Student: A phenylalanine in a loop, just ahead of a helix rich in aliphatic side chains, marks this site on excisionase from Gilliamella.

The target sequence is: MQTKLVKASIWAKTQFADNSIPNRKTLKKWIEDGKIRGLVDESGSLWVYENEIFGVPPSIMKDVAILVKASA

The 73-residue starting minibinder is: SSMDKMNPKLQKFVLKVVKEMLRKNAGKSSKEKREALFKLYKEKQKTDTYKELRKYYSKKNLDSVFKQVAEMI

Computed backbone of the complex, before any changes:
């Protein structure tokens, strides 16, 4: 489902414990590396899709799929 | 970063819960397995492992991870 973009700082508050919120440099790198779905706009502001979920890397989903398939 | 160290712990927690659910619910439908997964996840929220993860990940984030995992079942 396509959702709106929100400021990366706002998105981060939904994903991380208060004392573990990544700084701007980390969030920018994650966006640029494709680790999270977002963009850097023309003014340098960081935006993330509001439905983005941190901590769901392809490797976890791949391992889950293997386990499910083996159990079928 | 400290999150790089925590991602392997999250992966281990997820896989452990999934493995236990699959073992306990062999032969059940996908729907029954998904329900069992959420029930087991709720029980595991009382564990020290879950509490350690909550130092880095919000409850909303961890719940969303398990919702996405459930779609794989």
């Amino acid at each position: 489902m396509q959702t709106k973009l929100v400021k990366a700082s706002i998105w981060a508050k939904t994903q991380f414990a208060d004392n573990s919120i990544p700084n701007r440099k980390t969030l920018k790198k994650w966006i640029e590396d494709g680790k999270i779905r977002g963009l850097v706009d023309e003014s340098g502001s960081l935006w993330v899709y509001e439905n983005e979920i941190f901590g769901v890397p392809p490797s976890i989903m791949k391992d889950v799929a293997i386990l499910v398939k083996a159990s079928a | 970063s400290s999150m790089d160290k925590m991602n392997p712990k999250l992966q281990k927690f997820v896989l452990k819960v999934v493995k236990e659910m699959l073992r306990k619910n062999a032969g059940k439908s996908s729907k029954e397995k998904r329900e069992a997964l959420f029930k087991l996840y709720k029980e595991k929220q009382k564990t020290d492992t879950y509490k350690e993860l909550r130092k880095y990940y919000s409850k909303k984030n961890l719940d969303s991870v398990f919702k996405q995992v459930a779609e794989m079942i």

How do they meet?

Tutor: The binder's Y57 rests against that phenylalanine, target F54. Binder helices 1 and 4 cover the target's I53 to S71 stretch, while binder S58 and N61 hydrogen-bond around target Q15. All structures and binding outcomes here come from computation, and none is measured. Each trial modifies the best design so far, called the reference, and is compared with it.

Student: What does E71→D do in the binder?

Tutor: The score is essentially unchanged, so the starting design remains the reference. Neither acid at this helix 4 position keeps a lasting contact with the target, which may be why shortening it matters little. Elsewhere, binder M3 picks up target F54.

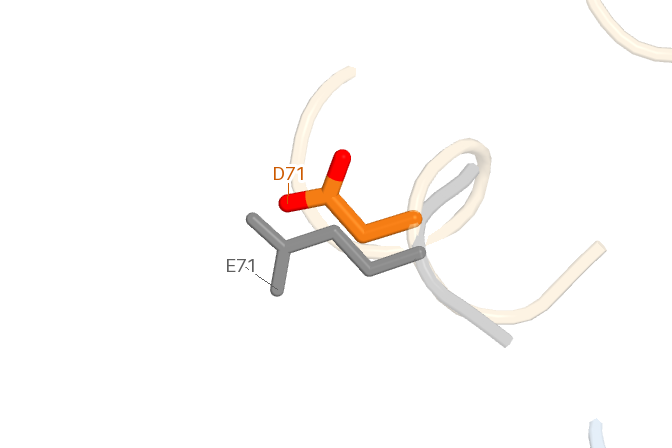
E71→D, with the old side chain gray and the new orange; target residues, blue in close-ups, are too distant to appear here. Here and below, any dashes link polar atoms that lie close in one sampled model; only those that persist from model to model count as bonds in the text.

Student: And N61→E + S64→A, also in helix 4?

Tutor: That is a far poorer predicted binder. In the reference, N61 hydrogen-bonds to target Q15 and the backbone of F54, and S64 lies against target I53. The variant cannot be placed reliably. Glutamate lacks asparagine's donor group, a plausible cause, but the two substitutions are not separated.

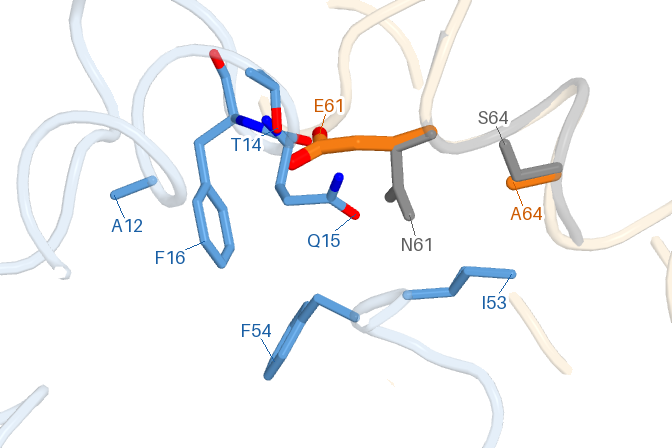
N61→E + S64→A, overlaid on the reference pose near target Q15, I53 and F54.

Student: What about V69→I + M72→L?

Tutor: It comes out level with the reference and is not kept. On helix 4, position 69 gives up target M61 and position 72 gives up A65, but both still touch V64, which binder V18 now reaches too. This greasy patch seems to tolerate some exchange of hydrophobic shapes.

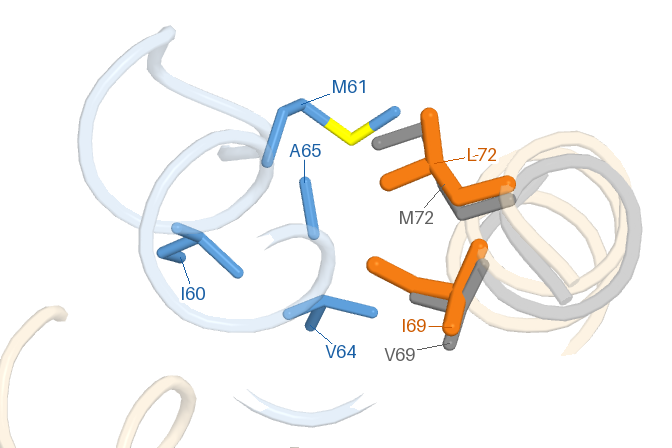
V69→I + M72→L beside target M61, V64 and A65.

Student: How does N7→D + L10→D fare in helix 1?

Tutor: It is inferior by the score. L10 originally sits on target G55, and N7 only grazes F54 and G55; the variant has no trustworthy bound arrangement. Stripping water from carboxylates beside this largely nonpolar loop is probably costly, though either substitution could be responsible.

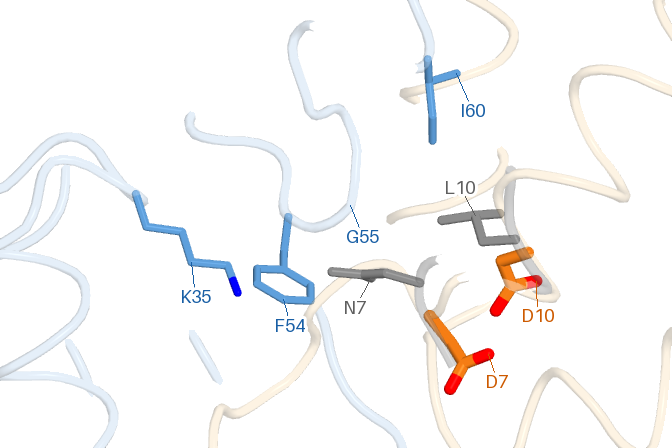
N7→D + L10→D, overlaid on the reference pose near target F54 and G55.

Student: What happens with V65→I + V69→I?

Tutor: This is a better predicted binder and becomes the reference. I65 keeps target V56 and adds I53, while I69 retains M61 and V64. Helix 1 changes partners too: Q11 trades its hydrogen bond to target D63 for one to the G55 backbone and touches P57, and binder L15 moves from D63 and V64 to I60. Slightly larger branched side chains may fill the interface more fully, but neither substitution is tested alone.

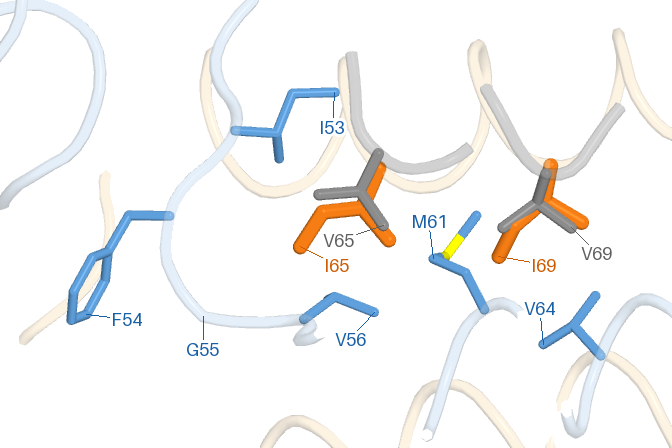
V65→I + V69→I with target I53, V56, M61 and V64.

Student: And K24→E + A36→G?

Tutor: The pair is superior by the score and is carried forward. These positions, in helices 1 and 2, have no persistent target contact before or after. Binder V18 gains target V64, but the contacts do not really explain the improvement.

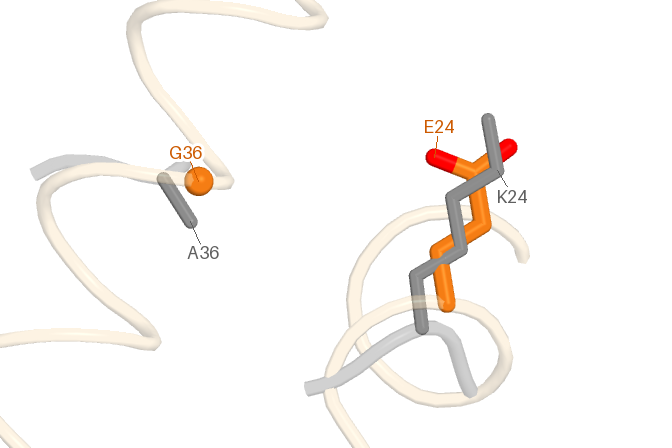
K24→E + A36→G, with no target residue near enough to draw.

Student: What comes of M3→K + K60→S?

Tutor: Predicted binding is much poorer. M3, in helix 1, lies against target F16 and F54; lysine keeps F16 but leaves F54 and hydrogen-bonds to the S20 backbone. In helix 4, K60 rests on target T14, which serine merely brushes. Either loss of packing could matter, and the new hydrogen bond apparently does not compensate.

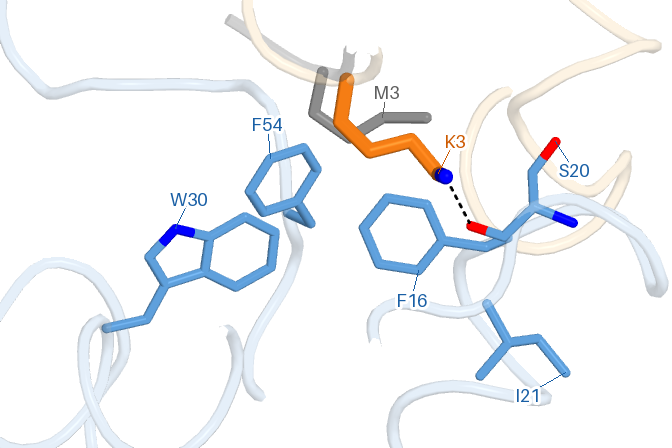
M3→K among target F16, S20 and F54.

Student: How about Q11→S alone?

Tutor: By the score it is far inferior. From helix 1, glutamine spans target P57 and I60, whereas serine touches only I60. The likely problem is reach, since serine stays polar but covers less surface.

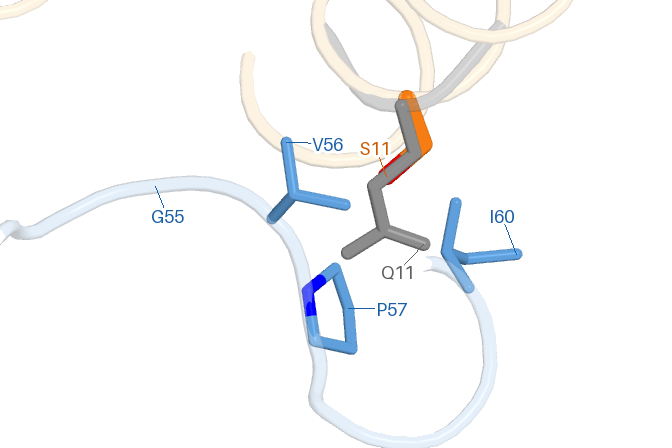
Q11→S near target G55, V56, P57 and I60.

Student: What does S1→F do at the binder's N-terminus?

Tutor: It gives a much poorer predicted binder. Neither residue engages the target steadily. Binder K33 loses its hydrogen bond to the backbone of target S71, but no local contact accounts for so large a drop.

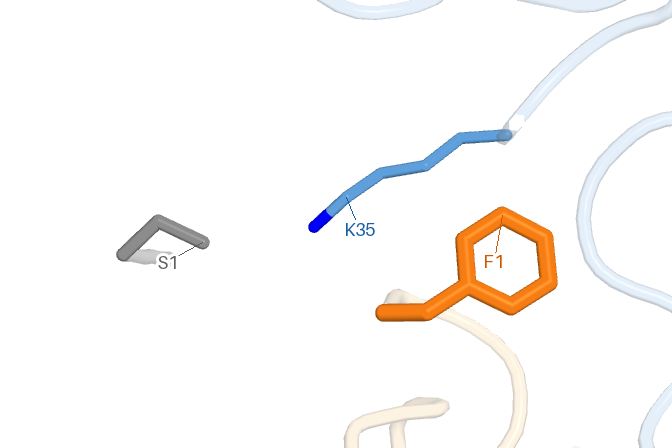
S1→F near target K35, with the old binder overlaid on the new pose.

Student: And I65→N, in helix 4?

Tutor: That variant is far inferior by the score. Isoleucine's packing against target V56 gives way to hydrogen bonds with the F54 and V56 backbone. Elsewhere, binder V14 and Y57 gain contacts while V18 and S58 lose some. The inference is that nonpolar bulk is worth more here than added hydrogen bonds, which must compete with water.

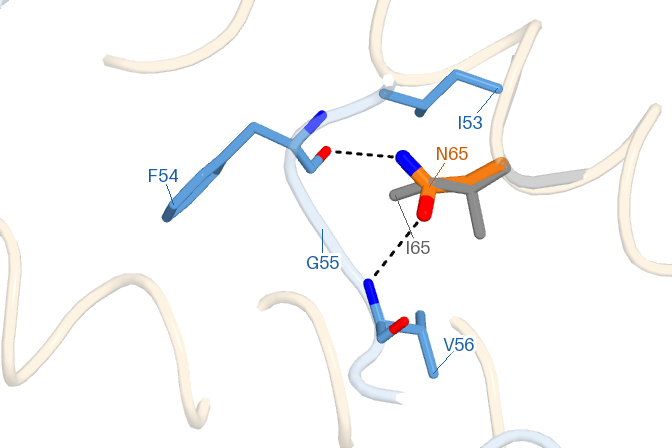
I65→N beside target I53, F54, G55 and V56.

Student: What follows from K19→H + S58→Q?

Tutor: A far poorer predicted binder results. In the reference, K19 of helix 1 leans on target L67, and loop residue S58 fits against Q15 and F16, hydrogen-bonding to the T14 and Q15 backbone. The variant's placement is too uncertain to read. Glutamine may be too long for that close fit, though histidine could also contribute.

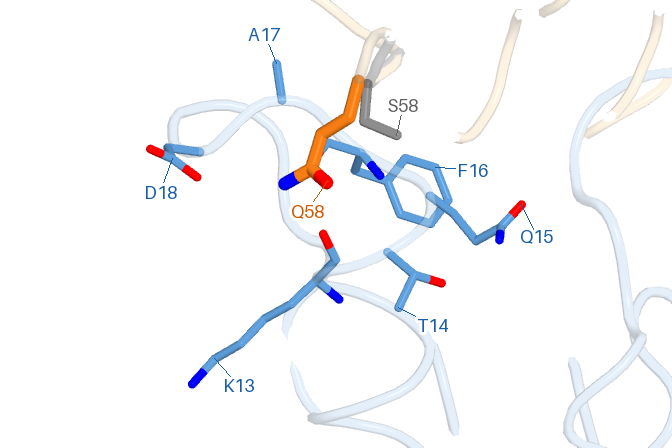
S58→Q, overlaid on the reference pose near target T14, Q15 and F16.

Student: How does I73→S fare at the C-terminus?

Tutor: It scores about the same, and the reference stands. Isoleucine contacts target V68, while serine hardly reaches it, suggesting that this peripheral contact contributes little.

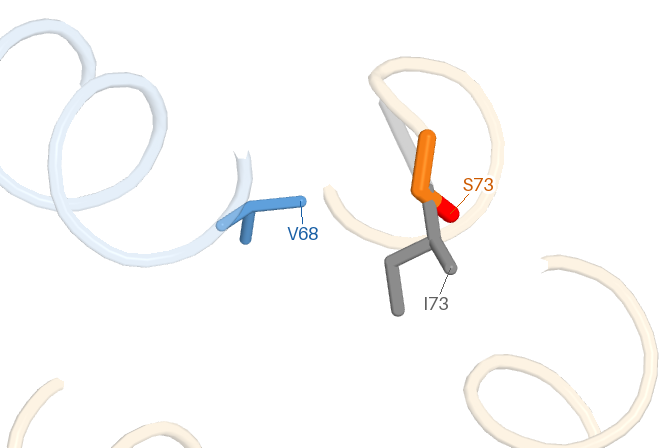
I73→S next to target V68.

Student: What about L15→W + Y57→M?

Tutor: Together they are much inferior by the score. In helix 1, tryptophan lies on target D63 and L67 instead of leucine's partner, I60. In the binder's loop, methionine only skims F54 and nearby residues, where tyrosine packs against F54. Binder Q11 also leaves P57 and bonds to D63. Added bulk at 15, the missing ring at 57, or both may be responsible.

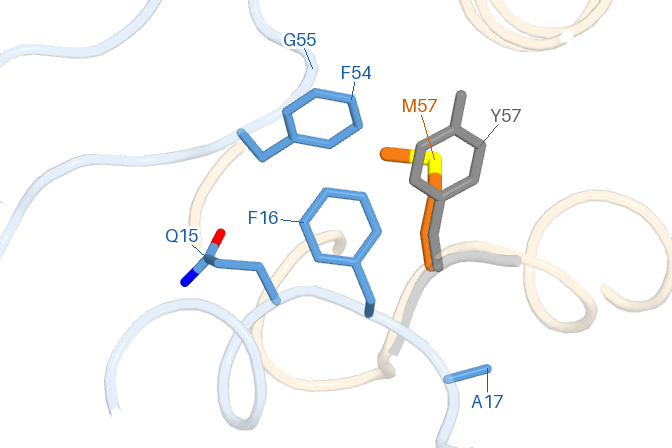
Y57→M with target Q15, A17, F54 and G55.

Student: And L10→Y, in helix 1?

Tutor: It is a better predicted binder and the new reference. Tyrosine covers target G55 and V56, as leucine does, while binder N7 gains G55 and Q11 gains V56. Glycine leaves its backbone exposed, so a flat ring may lie well there and help its neighbors settle.

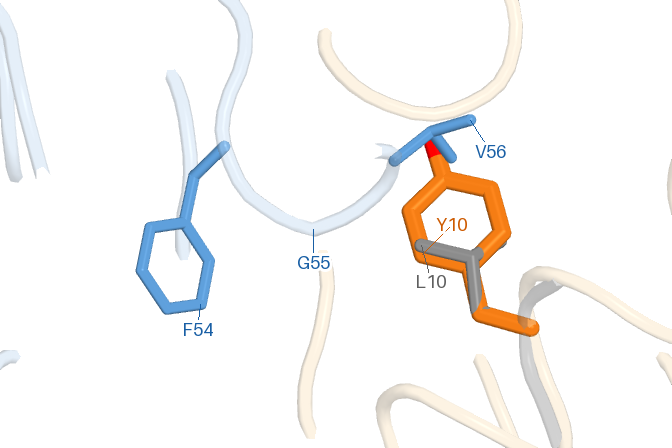
L10→Y against target F54, G55 and V56.

Student: What does Y10→F do?

Tutor: The result is far inferior by the score. Phenylalanine still touches target G55 and V56, but binder M3 loses F54, N7 loses G55, and Q11 loses its hydrogen bond to the G55 backbone. A ring alone is evidently insufficient. Tyrosine's hydroxyl seems to matter, although it shows no hydrogen bond to the target that would explain why.

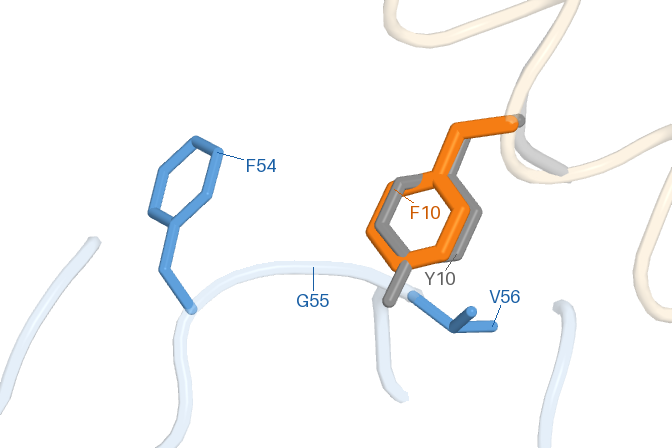
Y10→F against target F54, G55 and V56.

Student: How about S58→K + I73→Y?

Tutor: This pair makes a much poorer predicted binder. K58 forms a salt bridge with target D18 and keeps the backbone-to-backbone bond with Q15, but serine's side-chain bonds to the T14 and Q15 backbone disappear. Binder K55 also loses its bond to target S20, while Y73 stays on V68. The missing serine hydroxyl is a reasonable suspect, though it is not isolated.

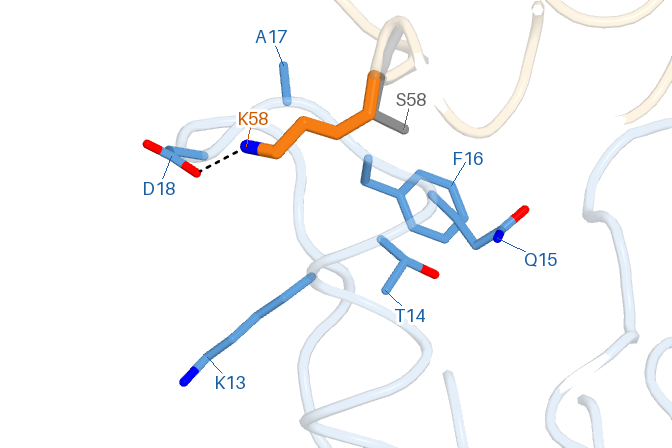
S58→K among target T14, Q15, F16 and D18.

Student: What does Q11→S do now that the reference has Y10?

Tutor: It is inferior by the score, less severely than before. Serine keeps target I60 but forfeits V56, P57 and the hydrogen bond to the G55 backbone, again consistent with insufficient reach. Binder I65 gains target M61 without making up the difference.

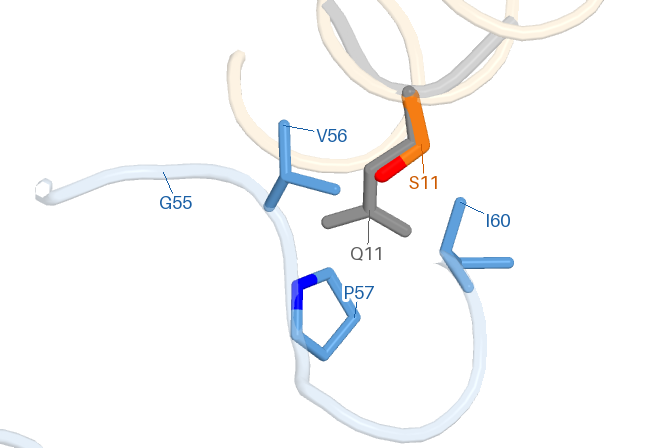
Q11→S beside target G55, V56, P57 and I60.

Student: And L22→M + K55→M?

Tutor: Predicted binding is comparable, so neither is adopted. In helix 1, M22 keeps target L67 and swaps S71 for V68. In helix 3, residue 55 bonds to target S20 through its own backbone, which presumably lets the side chain vary. Gains and losses elsewhere may balance.

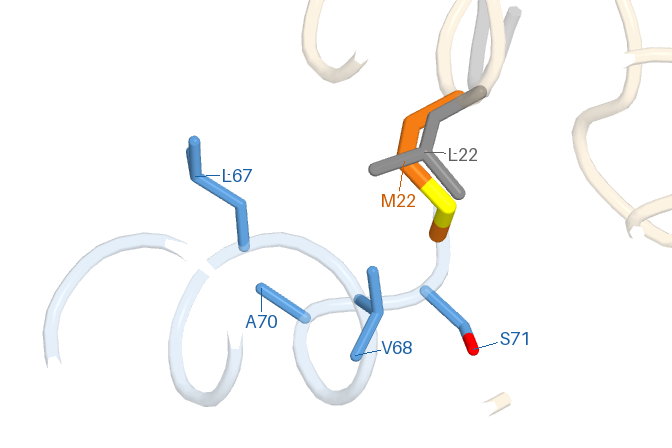
L22→M near target L67, V68 and S71.

Student: What happens with P8→E + Q11→S?

Tutor: It roughly ties with the reference, which stays. S11 again holds only target I60, and position 8, in helix 1, has no stable target contact as either residue. Since Q11→S alone is inferior on this same reference, P8→E appears to offset it. Replacing proline might alter the helix, but the contacts offer no clear explanation.

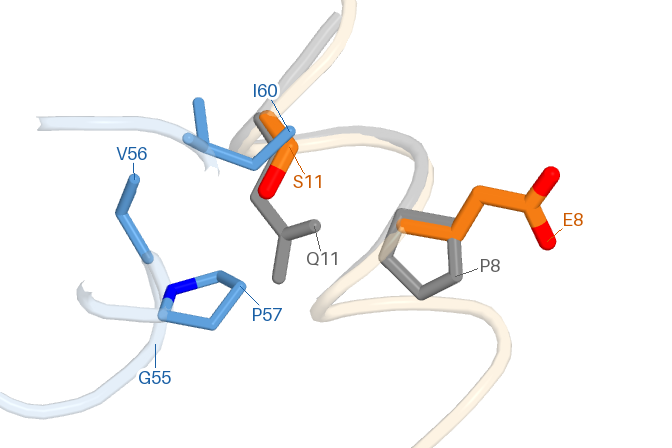
P8→E + Q11→S with target G55, V56, P57 and I60.

Student: Which design is best overall?

Tutor: The one carrying L10→Y + K24→E + A36→G + V65→I + V69→I. It is a far better predicted binder than the start, with a confidently modelled interface.

Its sequence is: SSMDKMNPKYQKFVLKVVKEMLRENAGKSSKEKREGLFKLYKEKQKTDTYKELRKYYSKKNLDSIFKQIAEMI

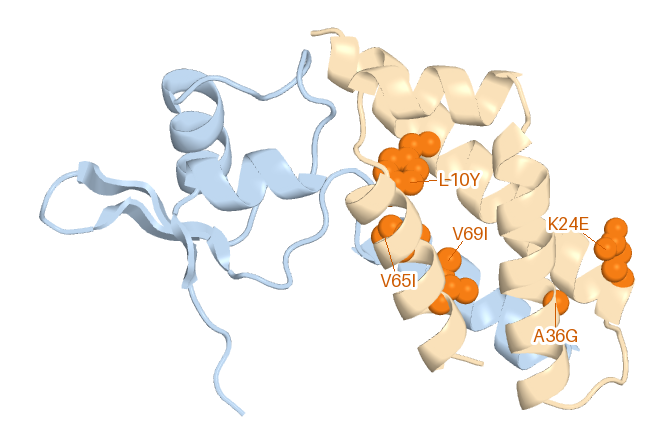
The whole final complex, with the target pale blue, the binder pale orange and side chains that differ from the start as orange spheres.

Student: So what does this target want from a binder?

Tutor: The predictions favor hydrophobic coverage of target I53, V56, M61 and V64, supplied by isoleucines at binder positions 65 and 69. Over target G55 and V56 they favor tyrosine specifically at 10, with glutamine at 11 reaching the loop's backbone. Around target T14 and Q15, they favor keeping the compact hydrogen-bonding residues S58 and N61, and against the target's phenylalanines, M3 and Y57, although the evidence for those four comes from paired substitutions.

Binder positions 22, 55, 71, 72 and 73 tolerate at least some change. The predictions disfavor asparagine at 65, phenylalanine at 1 or 10, and serine at 11 on its own. Pairs that put charge at 3, 7, 10, 58 or 61, or tryptophan at 15, also fare poorly. An added hydrogen bond or salt bridge does not ensure better predicted binding when existing packing or bonds to the target's backbone are lost with it.